The target is a DUF7710 domain-containing protein from Bacteroidota.

Target sequence, possibly a single domain: MAQAAVGPDVWVFHGMGGRFTSGVFTTREKAEAWIMKHELTGILTRYPLDVSAYDWALETGAFRVKKPEQTSAEFIQKFTSASQEHYHYDPHDIG

Starting minibinder sequence: KEVILEDFEGNYYVANNLQQLISVFILAAVERGDRKIYRELRKLYRKAKKLEEQGDDEEALKILLEIIRNNEYLKSFFKKVIIQ

Folding the sequences together gives this model.
Amino acid sequence: MAQAAVGPDVWVFHGMGGRFTSGVFTTREKAEAWIMKHELTGILTRYPLDVSAYDWALETGAFRVKKPEQTSAEFIQKFTSASQEHYHYDPHDIG
Amino acid sequence: KEVILEDFEGNYYVANNLQQLISVFILAAVERGDRKIYRELRKLYRKAKKLEEQGDDEEALKILLEIIRNNEYLKSFFKKVIIQ
Repeated sequence: MAQAAVGPDVWVFHGMGGRFTSGVFTTREKAEAWIMKHELTGILTRYPLDVSAYDWALETGAFRVKKPEQTSAEFIQKFTSASQEHYHYDPHDIG
Repeated sequence: KEVILEDFEGNYYVANNLQQLISVFILAAVERGDRKIYRELRKLYRKAKKLEEQGDDEEALKILLEIIRNNEYLKSFFKKVIIQ
């Protein structure tokens, strides 16, 4: 039988006007069901578990350090990459 | 090329192509709760996807950066833009 490669990741939803994530899901399908059920607007992003956004971006080549300050705590703790898999939702586009 | 956007709270967002750059602005629109700009940026996102499928990524990035720099409201989303 086929052996599935399980990538430990989660799907995180950031809603329109929200300051923090409002949902974390184990699969895209579960997240989308919730988004569609409530007709939500926002962004759903896939995050690998146990890998920071900064380290992920370095490992995948989405980011390369070019300046010393890009290794500082201030930079690392406030870092994100738009290369992480994500989708945009708007009930207006459905309807 | 990498485009790094720094917002007024010191957050850093890295984008490597036109679609990703627009996604950073889409995220900013979501954080602000600005549905009108969110929808406009999603239209631009779909156009950017088409342009990048044509293999013209660096030129498309230059064009959109110029459009964003000439839009006072979009310029207000970020403190600084670094291209490296």

All structures and binding outcomes here are computed, not measured.

Round 1 makes the binder mutations p.Gly10Ser, p.Tyr13Trp and p.Ala29Arg. Tyr13, in the second strand, rests against target Thr80, while Gly10 and Ala29 only graze target Lys78 and Met16, respectively. On this prediction, the mutations would make binding much weaker. No reliable bound arrangement emerges, so contacts cannot explain the loss. The starting design remains the parent, the best design so far, on which each round builds.

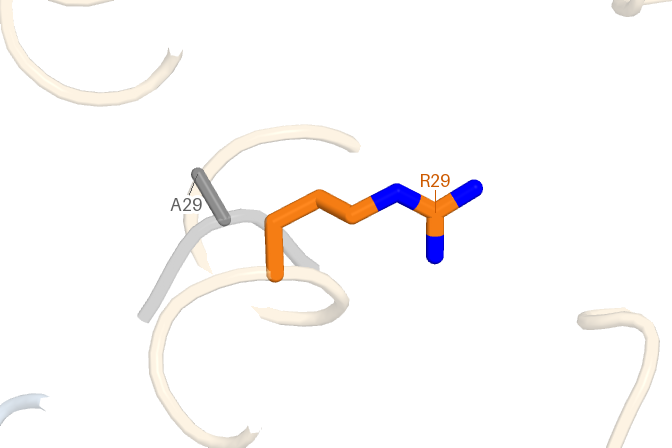
Close-up of p.Ala29Arg, with the old side chain gray, the new one orange, and no target residue (otherwise blue) near enough to draw. The close-ups each come from a single predicted structure, whose polar contacts are dashed; the text goes by what most predictions agree on, which may be fewer bonds.

Round 2 combines p.Ile4Phe, p.Asn16Met and p.Ser23Tyr. Ile4 brushes target Phe63 and Gln70, Asn16 hydrogen-bonds to target Ala62 and Ser83, and Ser23, in the first helix, bonds to target His86. Scored against the target, this variant shows a large predicted loss in affinity. Again the binder cannot be placed reliably. Larger side chains may disrupt close polar contacts, but no single mutation can be blamed.

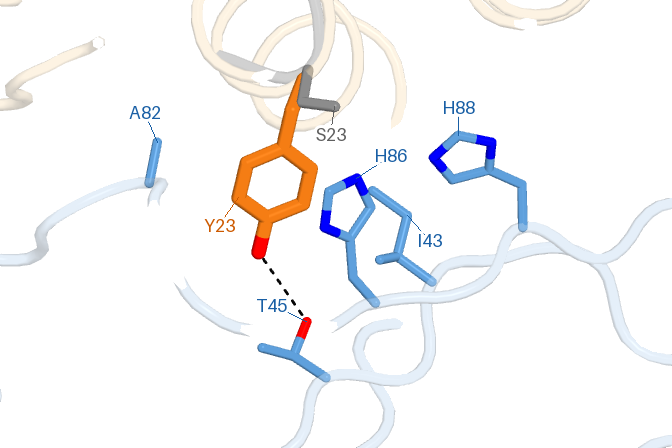
Binder p.Ser23Tyr beside target Ile43, Ala82, His86 and His88.

Round 3 tries p.Glu2Gln and p.Tyr12Phe. Glu2, in the first strand, touches target Phe63 and hydrogen-bonds to the target's Arg64 backbone. Tyr12 lies against target Phe75 and pairs its backbone with target Lys78 and Thr80. With these mutations, the binder's modelled hold loosens. Both positions keep their contacts, but binder Val14 loses its backbone bond to target Thr80, so disturbed strand pairing may contribute.

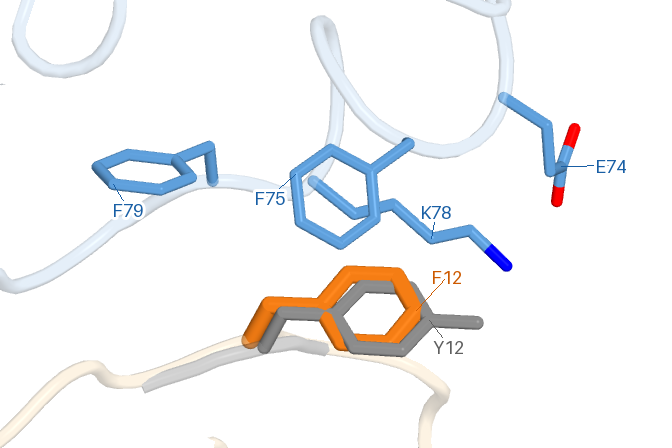
Binder p.Tyr12Phe beside target Glu74, Phe75, Lys78 and Phe79.

Round 4 changes the helices with p.Gln20Asn, p.Leu27Phe and p.Arg35Lys. Gln20 meets target Ala82 and Ser83, Leu27 meets target Ile43, and Arg35 lies along target Met16 while bonding to target Thr41. The prediction is that binding would be weaker. Phe27 still touches target Ile43, but Asn20 loses target Ala82 and Lys35 loses the hydrogen bond, perhaps because both side chains are shorter.

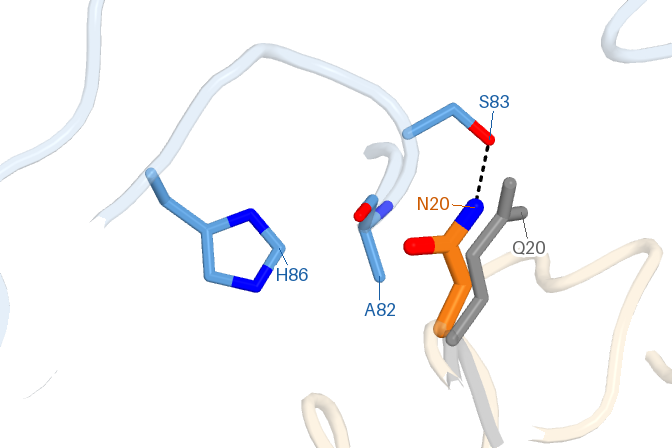
Binder p.Gln20Asn beside target Ala82, Ser83 and His86.

Round 5 brings p.Glu2Asp, p.Leu27Phe and p.Arg39Thr. Glu2 contacts target Phe63 and Arg64, Leu27 touches target Ile43, and Arg39, in the second helix, forms a salt bridge with target Asp90. This variant shows essentially no change in computed affinity, and the parent stays. Asp2 and Thr39 nearly lose touch with the target, while Phe27 additionally reaches target Ala82 and His86. The broader ring may offset the losses, or the lost contacts may matter little.

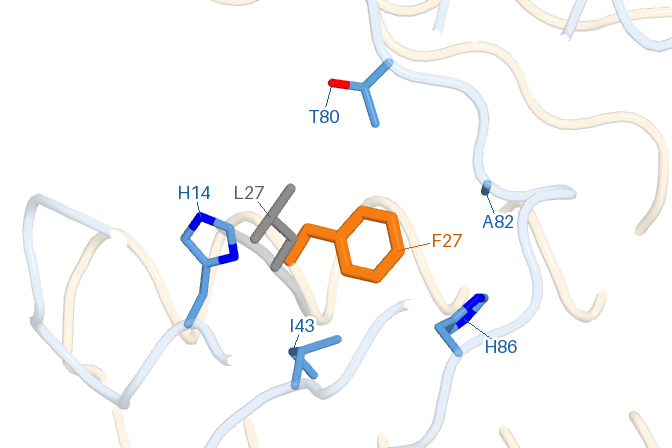
Binder p.Leu27Phe beside target Ile43, Ala82 and His86.

Round 6 pairs p.Tyr12His with p.Arg35Tyr. The side chain of Tyr12 meets target Phe75, and that of Arg35 meets target Met16 and Thr41. With this pair, the predicted hold is about the same, and neither is kept. His12 preserves the ring contact and strand pairing, while Tyr35 rests against the same partners without the hydrogen bond. That bond appears to be replaceable.

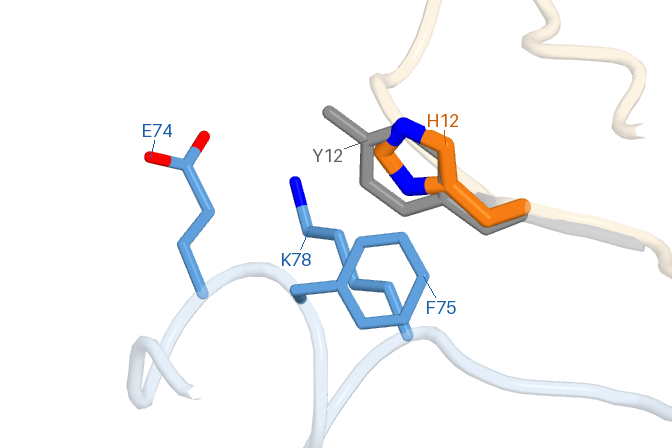
Binder p.Tyr12His beside target Glu74, Phe75 and Lys78.

Round 7 introduces p.Glu2Lys and p.Arg42Lys. Glu2 contacts target Phe63 and Arg64, while Arg42 lies against target His88 and forms salt bridges with target Asp90 and Asp93. On this prediction, binding would be much weaker. Lys2 shifts to the backbone of target Gly61, and Lys42 keeps the salt bridges but fits less closely against target Asp93. Either charge reversal near the target's basic Arg64 and Lys66 or the loss of arginine's broad, flat tip could be responsible.

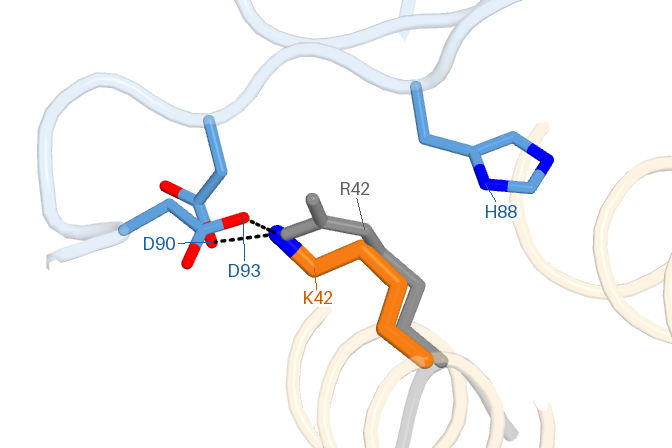
Binder p.Arg42Lys beside target His88, Asp90 and Asp93.

Round 8 tests p.Leu27His and p.Val30Ile in the first helix. Both original residues touch target Ile43, and Val30 also meets target Met16 and shares a backbone bond with target Gly17. Scored against the target, the variant loses predicted affinity. The contacts persist, and Ile30 adds target Gly42, so they offer no clear explanation. The extra methyl group may crowd a snug site.

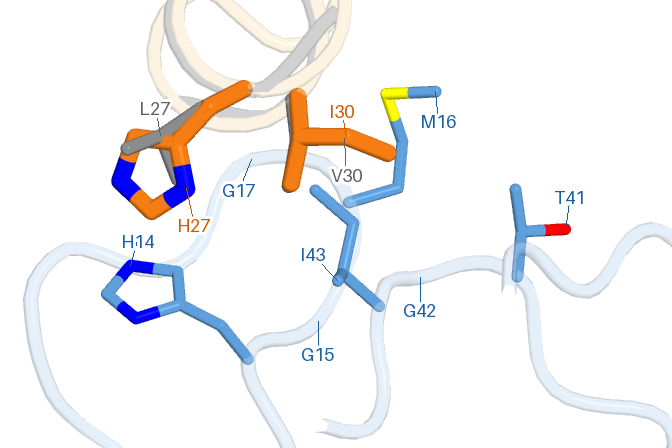
Binder p.Val30Ile and p.Leu27His beside target Met16, Gly17, Gly42 and Ile43.

Round 9 makes p.Glu2Phe, p.Glu9Gln and p.Ile26His. Glu2 meets target Phe63 and Arg64, the backbone of Glu9 bonds to target Lys78, and Ile26 sits against target Ile43 and His88. With these mutations, the modelled hold loosens sharply. Phe2 spreads along the target loop but drops its hydrogen bond, Gln9 loses its bond too, and His26 leaves target Ile43. The added surface contact apparently cannot make up for the other changes.

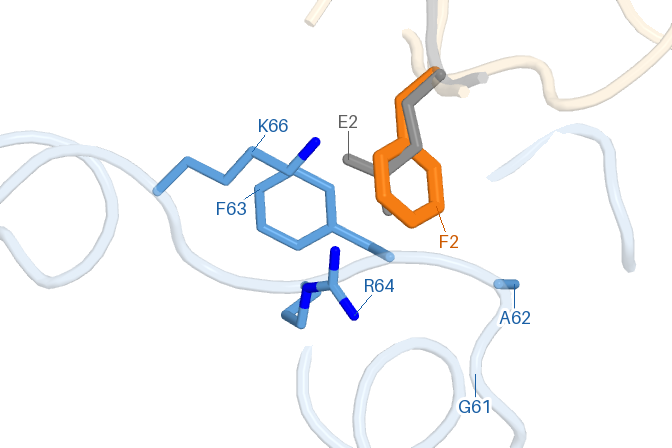
Binder p.Glu2Phe beside target Ala62, Phe63, Arg64 and Lys66.

Round 10 combines p.Gln20Glu, p.Ser23Glu and p.Ile82Thr. Gln20 contacts target Ala82 and Ser83, Ser23 bonds to target His86, and binder Ile82 skims target Lys67. On this prediction, the mutations would make binding stronger, and all three enter the parent. Glu20 and Thr82 keep their predecessors' contacts. Glu23 reaches target Ala82 and hydrogen-bonds to target His86 and His88, while binder Tyr45 gains a bond to that same His86. A carboxylate on a longer arm suits neighbouring histidines, making Glu23 a plausible contributor, although it is not tested alone.

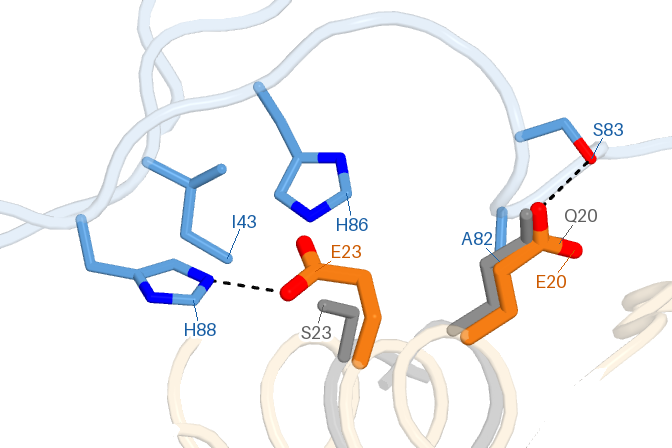
Binder p.Ser23Glu and p.Gln20Glu beside target Ala82, Ser83, His86 and His88.

Round 11 applies p.Glu2Thr and p.Leu27Arg to this new parent. Glu2 still contacts target Phe63 and Arg64, and Leu27 touches target Ile43. The variant shows no appreciable change in computed affinity and is set aside. Thr2 largely disengages, while Arg27 keeps target Ile43 and bonds to the backbone of target Ser81. Arginine's hydrocarbon stem can probably stand in for leucine.

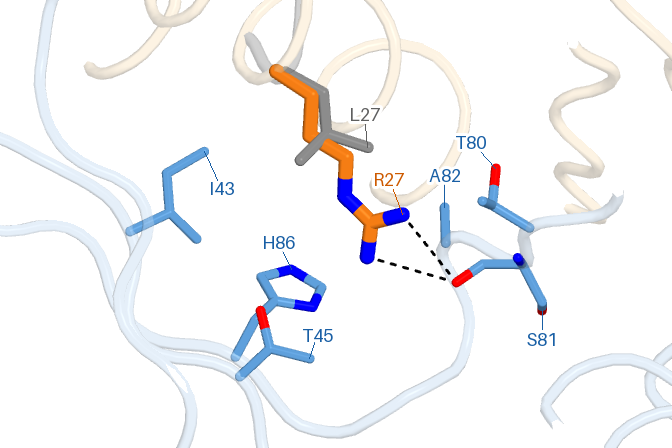
Binder p.Leu27Arg beside target Ile43, Ser81, Ala82 and His86.

Round 12 tries p.Lys1Ser and p.Phe78Ala, at binder loop positions with no lasting contact with the target. With this pair, the predicted hold tightens, and both are carried into the parent. Neither new residue engages the target consistently, so contacts do not explain the gain. An effect on the binder's own fold is possible.

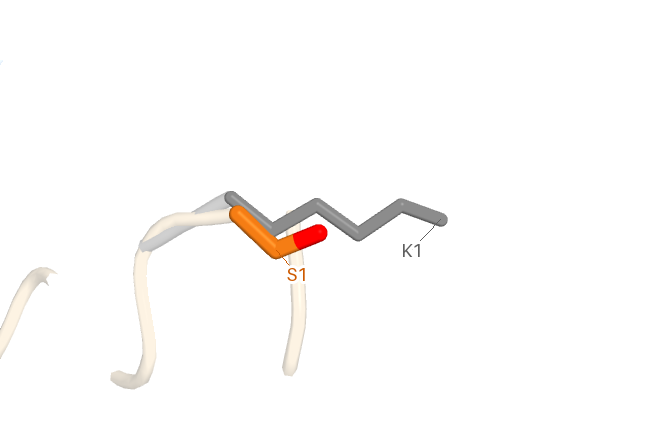
Binder p.Lys1Ser, with no target residue near enough to draw.

Round 13 brings p.Glu2Gly, p.Val14Ser and p.Glu20Asn. Glu2 and Val14 both touch target Phe63, Val14 also meets target Phe79, and Glu20 bonds to target Ser83. The prediction is that binding would be weaker. Ser14 maintains the strand pairing, but neither it nor Gly2 reaches target Phe63, and Asn20 lacks the hydrogen bond. A small polar residue is probably a poorer partner than valine for the target's aromatic rings.

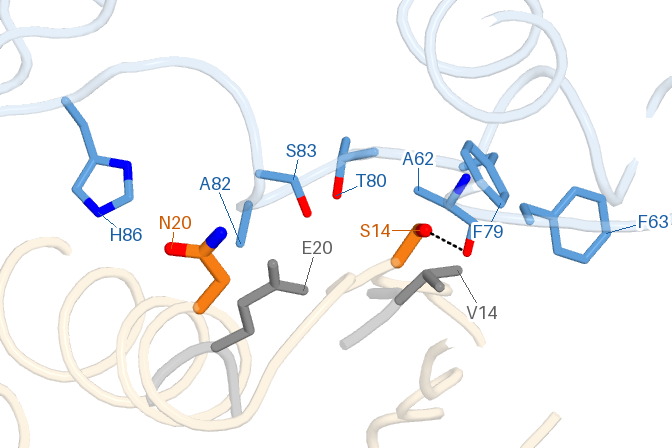
Binder p.Val14Ser and p.Glu20Asn beside target Phe63, Phe79, Ala82 and Ser83.

Round 14 changes the second helix with p.Arg39Ala and p.Tyr45Glu. In this parent, Arg39 pairs with target Asp90 and touches target His92, while Tyr45 bonds to target His86 and leans on target His88. Scored against the target, the variant shows a predicted loss in affinity. Ala39 disengages, and Glu45 only grazes target His88. Since Arg39 is replaced without net cost in round 5, the missing tyrosine is the likelier cause.

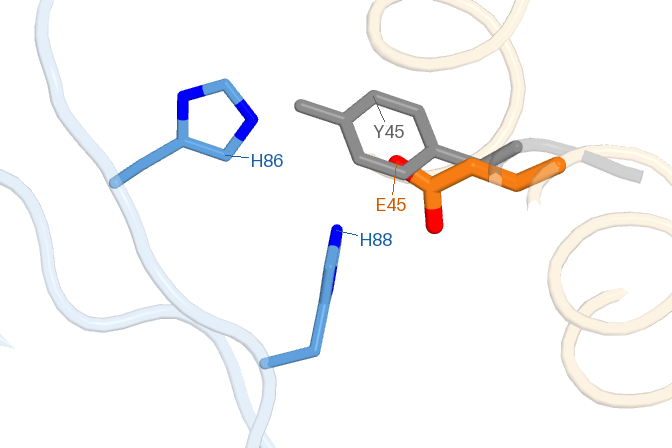
Binder p.Tyr45Glu beside target His86 and His88.

Round 15 makes p.Tyr12Asn, p.Arg39Ile and p.Gln84Val. Tyr12 meets target Phe75, Arg39 pairs with target Asp90, and the terminal Gln84 touches target Lys66 while bonding to target Arg64 and Gln70. With these mutations, the modelled hold loosens. Asn12 retains its contacts, but Ile39 and Val84 lose their polar links. Hydrocarbon side chains cannot supply such bonds, which may explain the decline, along with the loss of a ring at binder position 12.

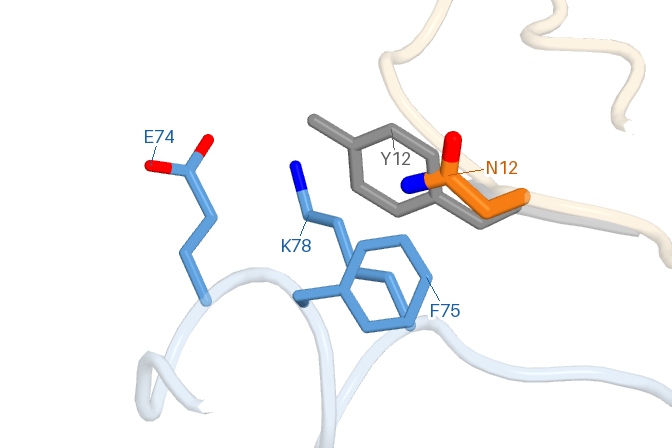
Binder p.Tyr12Asn beside target Glu74, Phe75 and Lys78.

Round 16 pairs p.Asp34Val with p.Tyr38Gln. Asp34, in a loop, brushes target Met16. Tyr38 nestles against target Met16, Thr41 and Asp90 and bonds to the target backbone at Gly42 and Tyr89. On this prediction, binding would be much weaker. Val34 stays peripheral, and Gln38 keeps only target Met16. Glutamine probably cannot replace a rigid ring that both fills space and positions a hydroxyl, though the loop mutation may also contribute.

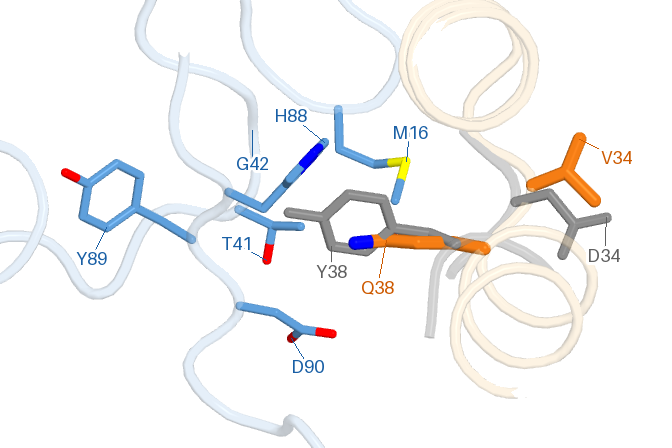
Binder p.Tyr38Gln and p.Asp34Val beside target Met16, Thr41, Gly42, Tyr89 and Asp90.

Round 17 combines p.Glu9Ile, p.Glu23Ile and p.Arg39Glu. Glu9 bonds through its backbone to target Lys78, Glu23 bridges target His86 and His88, and Arg39 pairs with target Asp90. This variant shows a large loss in computed affinity. Ile9 and Ile23 lose those hydrogen bonds, and binder Tyr45 releases target His86. Glu39 puts negative charge beside target Asp90, so repulsion probably compounds the missing bonds.

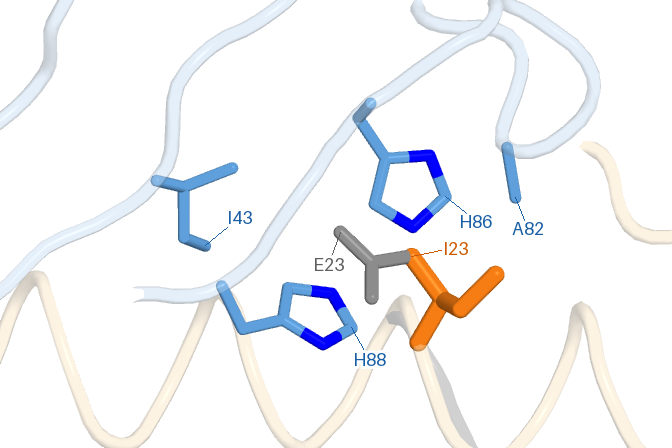
Binder p.Glu23Ile beside target Ile43, Ala82, His86 and His88.

Round 18 tests p.Gly33His and p.Arg42Asn. Gly33 skims target Met16 and Gly17, while Arg42 engages target His88, Asp90 and Asp93. With this pair, the predicted hold loosens. His33 settles more closely against the target loop and Asn42 bonds to target His88, but the salt bridges from binder position 42 vanish. A short, neutral side chain seems less suited to this acidic patch.

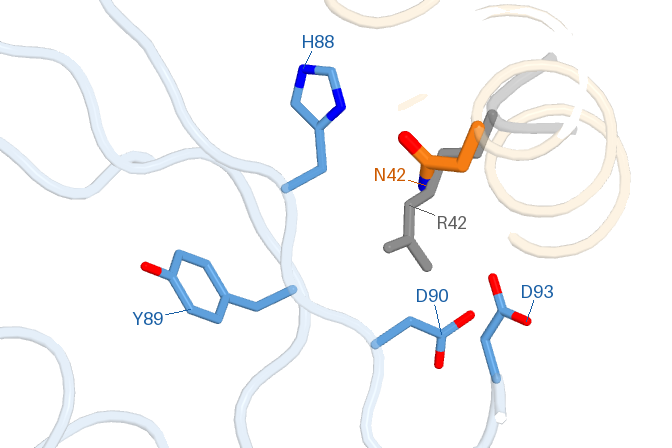
Binder p.Arg42Asn beside target His88, Tyr89, Asp90 and Asp93.

The best design overall comes from round 12 and is predicted to bind more strongly than the start. It carries p.Gln20Glu, p.Ser23Glu and p.Ile82Thr, together with p.Lys1Ser and p.Phe78Ala.

Final sequence: SEVILEDFEGNYYVANNLQELIEVFILAAVERGDRKIYRELRKLYRKAKKLEEQGDDEEALKILLEIIRNNEYLKSFAKKVTIQ

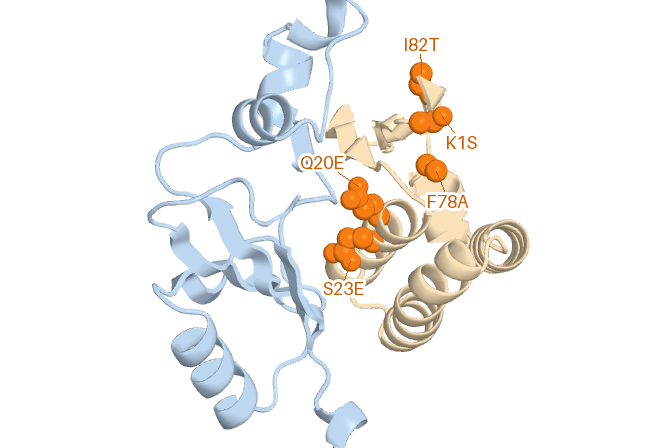
The whole final complex, with the target pale blue, the binder pale orange and side chains that differ from the start as orange spheres.

Because the mutations come in groups, the preferences at individual positions are inferences. The predictions favor a binder strand that pairs with the target backbone at Lys78, Thr80 and Ala82. That strand offers tyrosine or histidine at position 12 to target Phe75, and hydrophobic Val14 to target Phe63 and Phe79. Nearby, binder Gln84 supplies a polar partner for target Arg64 and Gln70.

On the binder's helices, the predictions favor Glu20 at target Ser83, with Glu23 and Tyr45 engaging target His86 and His88. They also favor nonpolar Ile26 and Val30 against target Ile43, Tyr38 reaching the target backbone at Gly42 and Tyr89, and Arg42 facing target Asp90 and Asp93. Binder positions 2, 27, 35 and 39 tolerate some replacements.

The changes to avoid, on these predictions, are negative charge beside target Asp90, asparagine at binder position 20, polar residues at binder positions 14 and 26, tyrosine or isoleucine at binder position 23, and removal of the binder's Tyr38, Arg42 or Tyr45.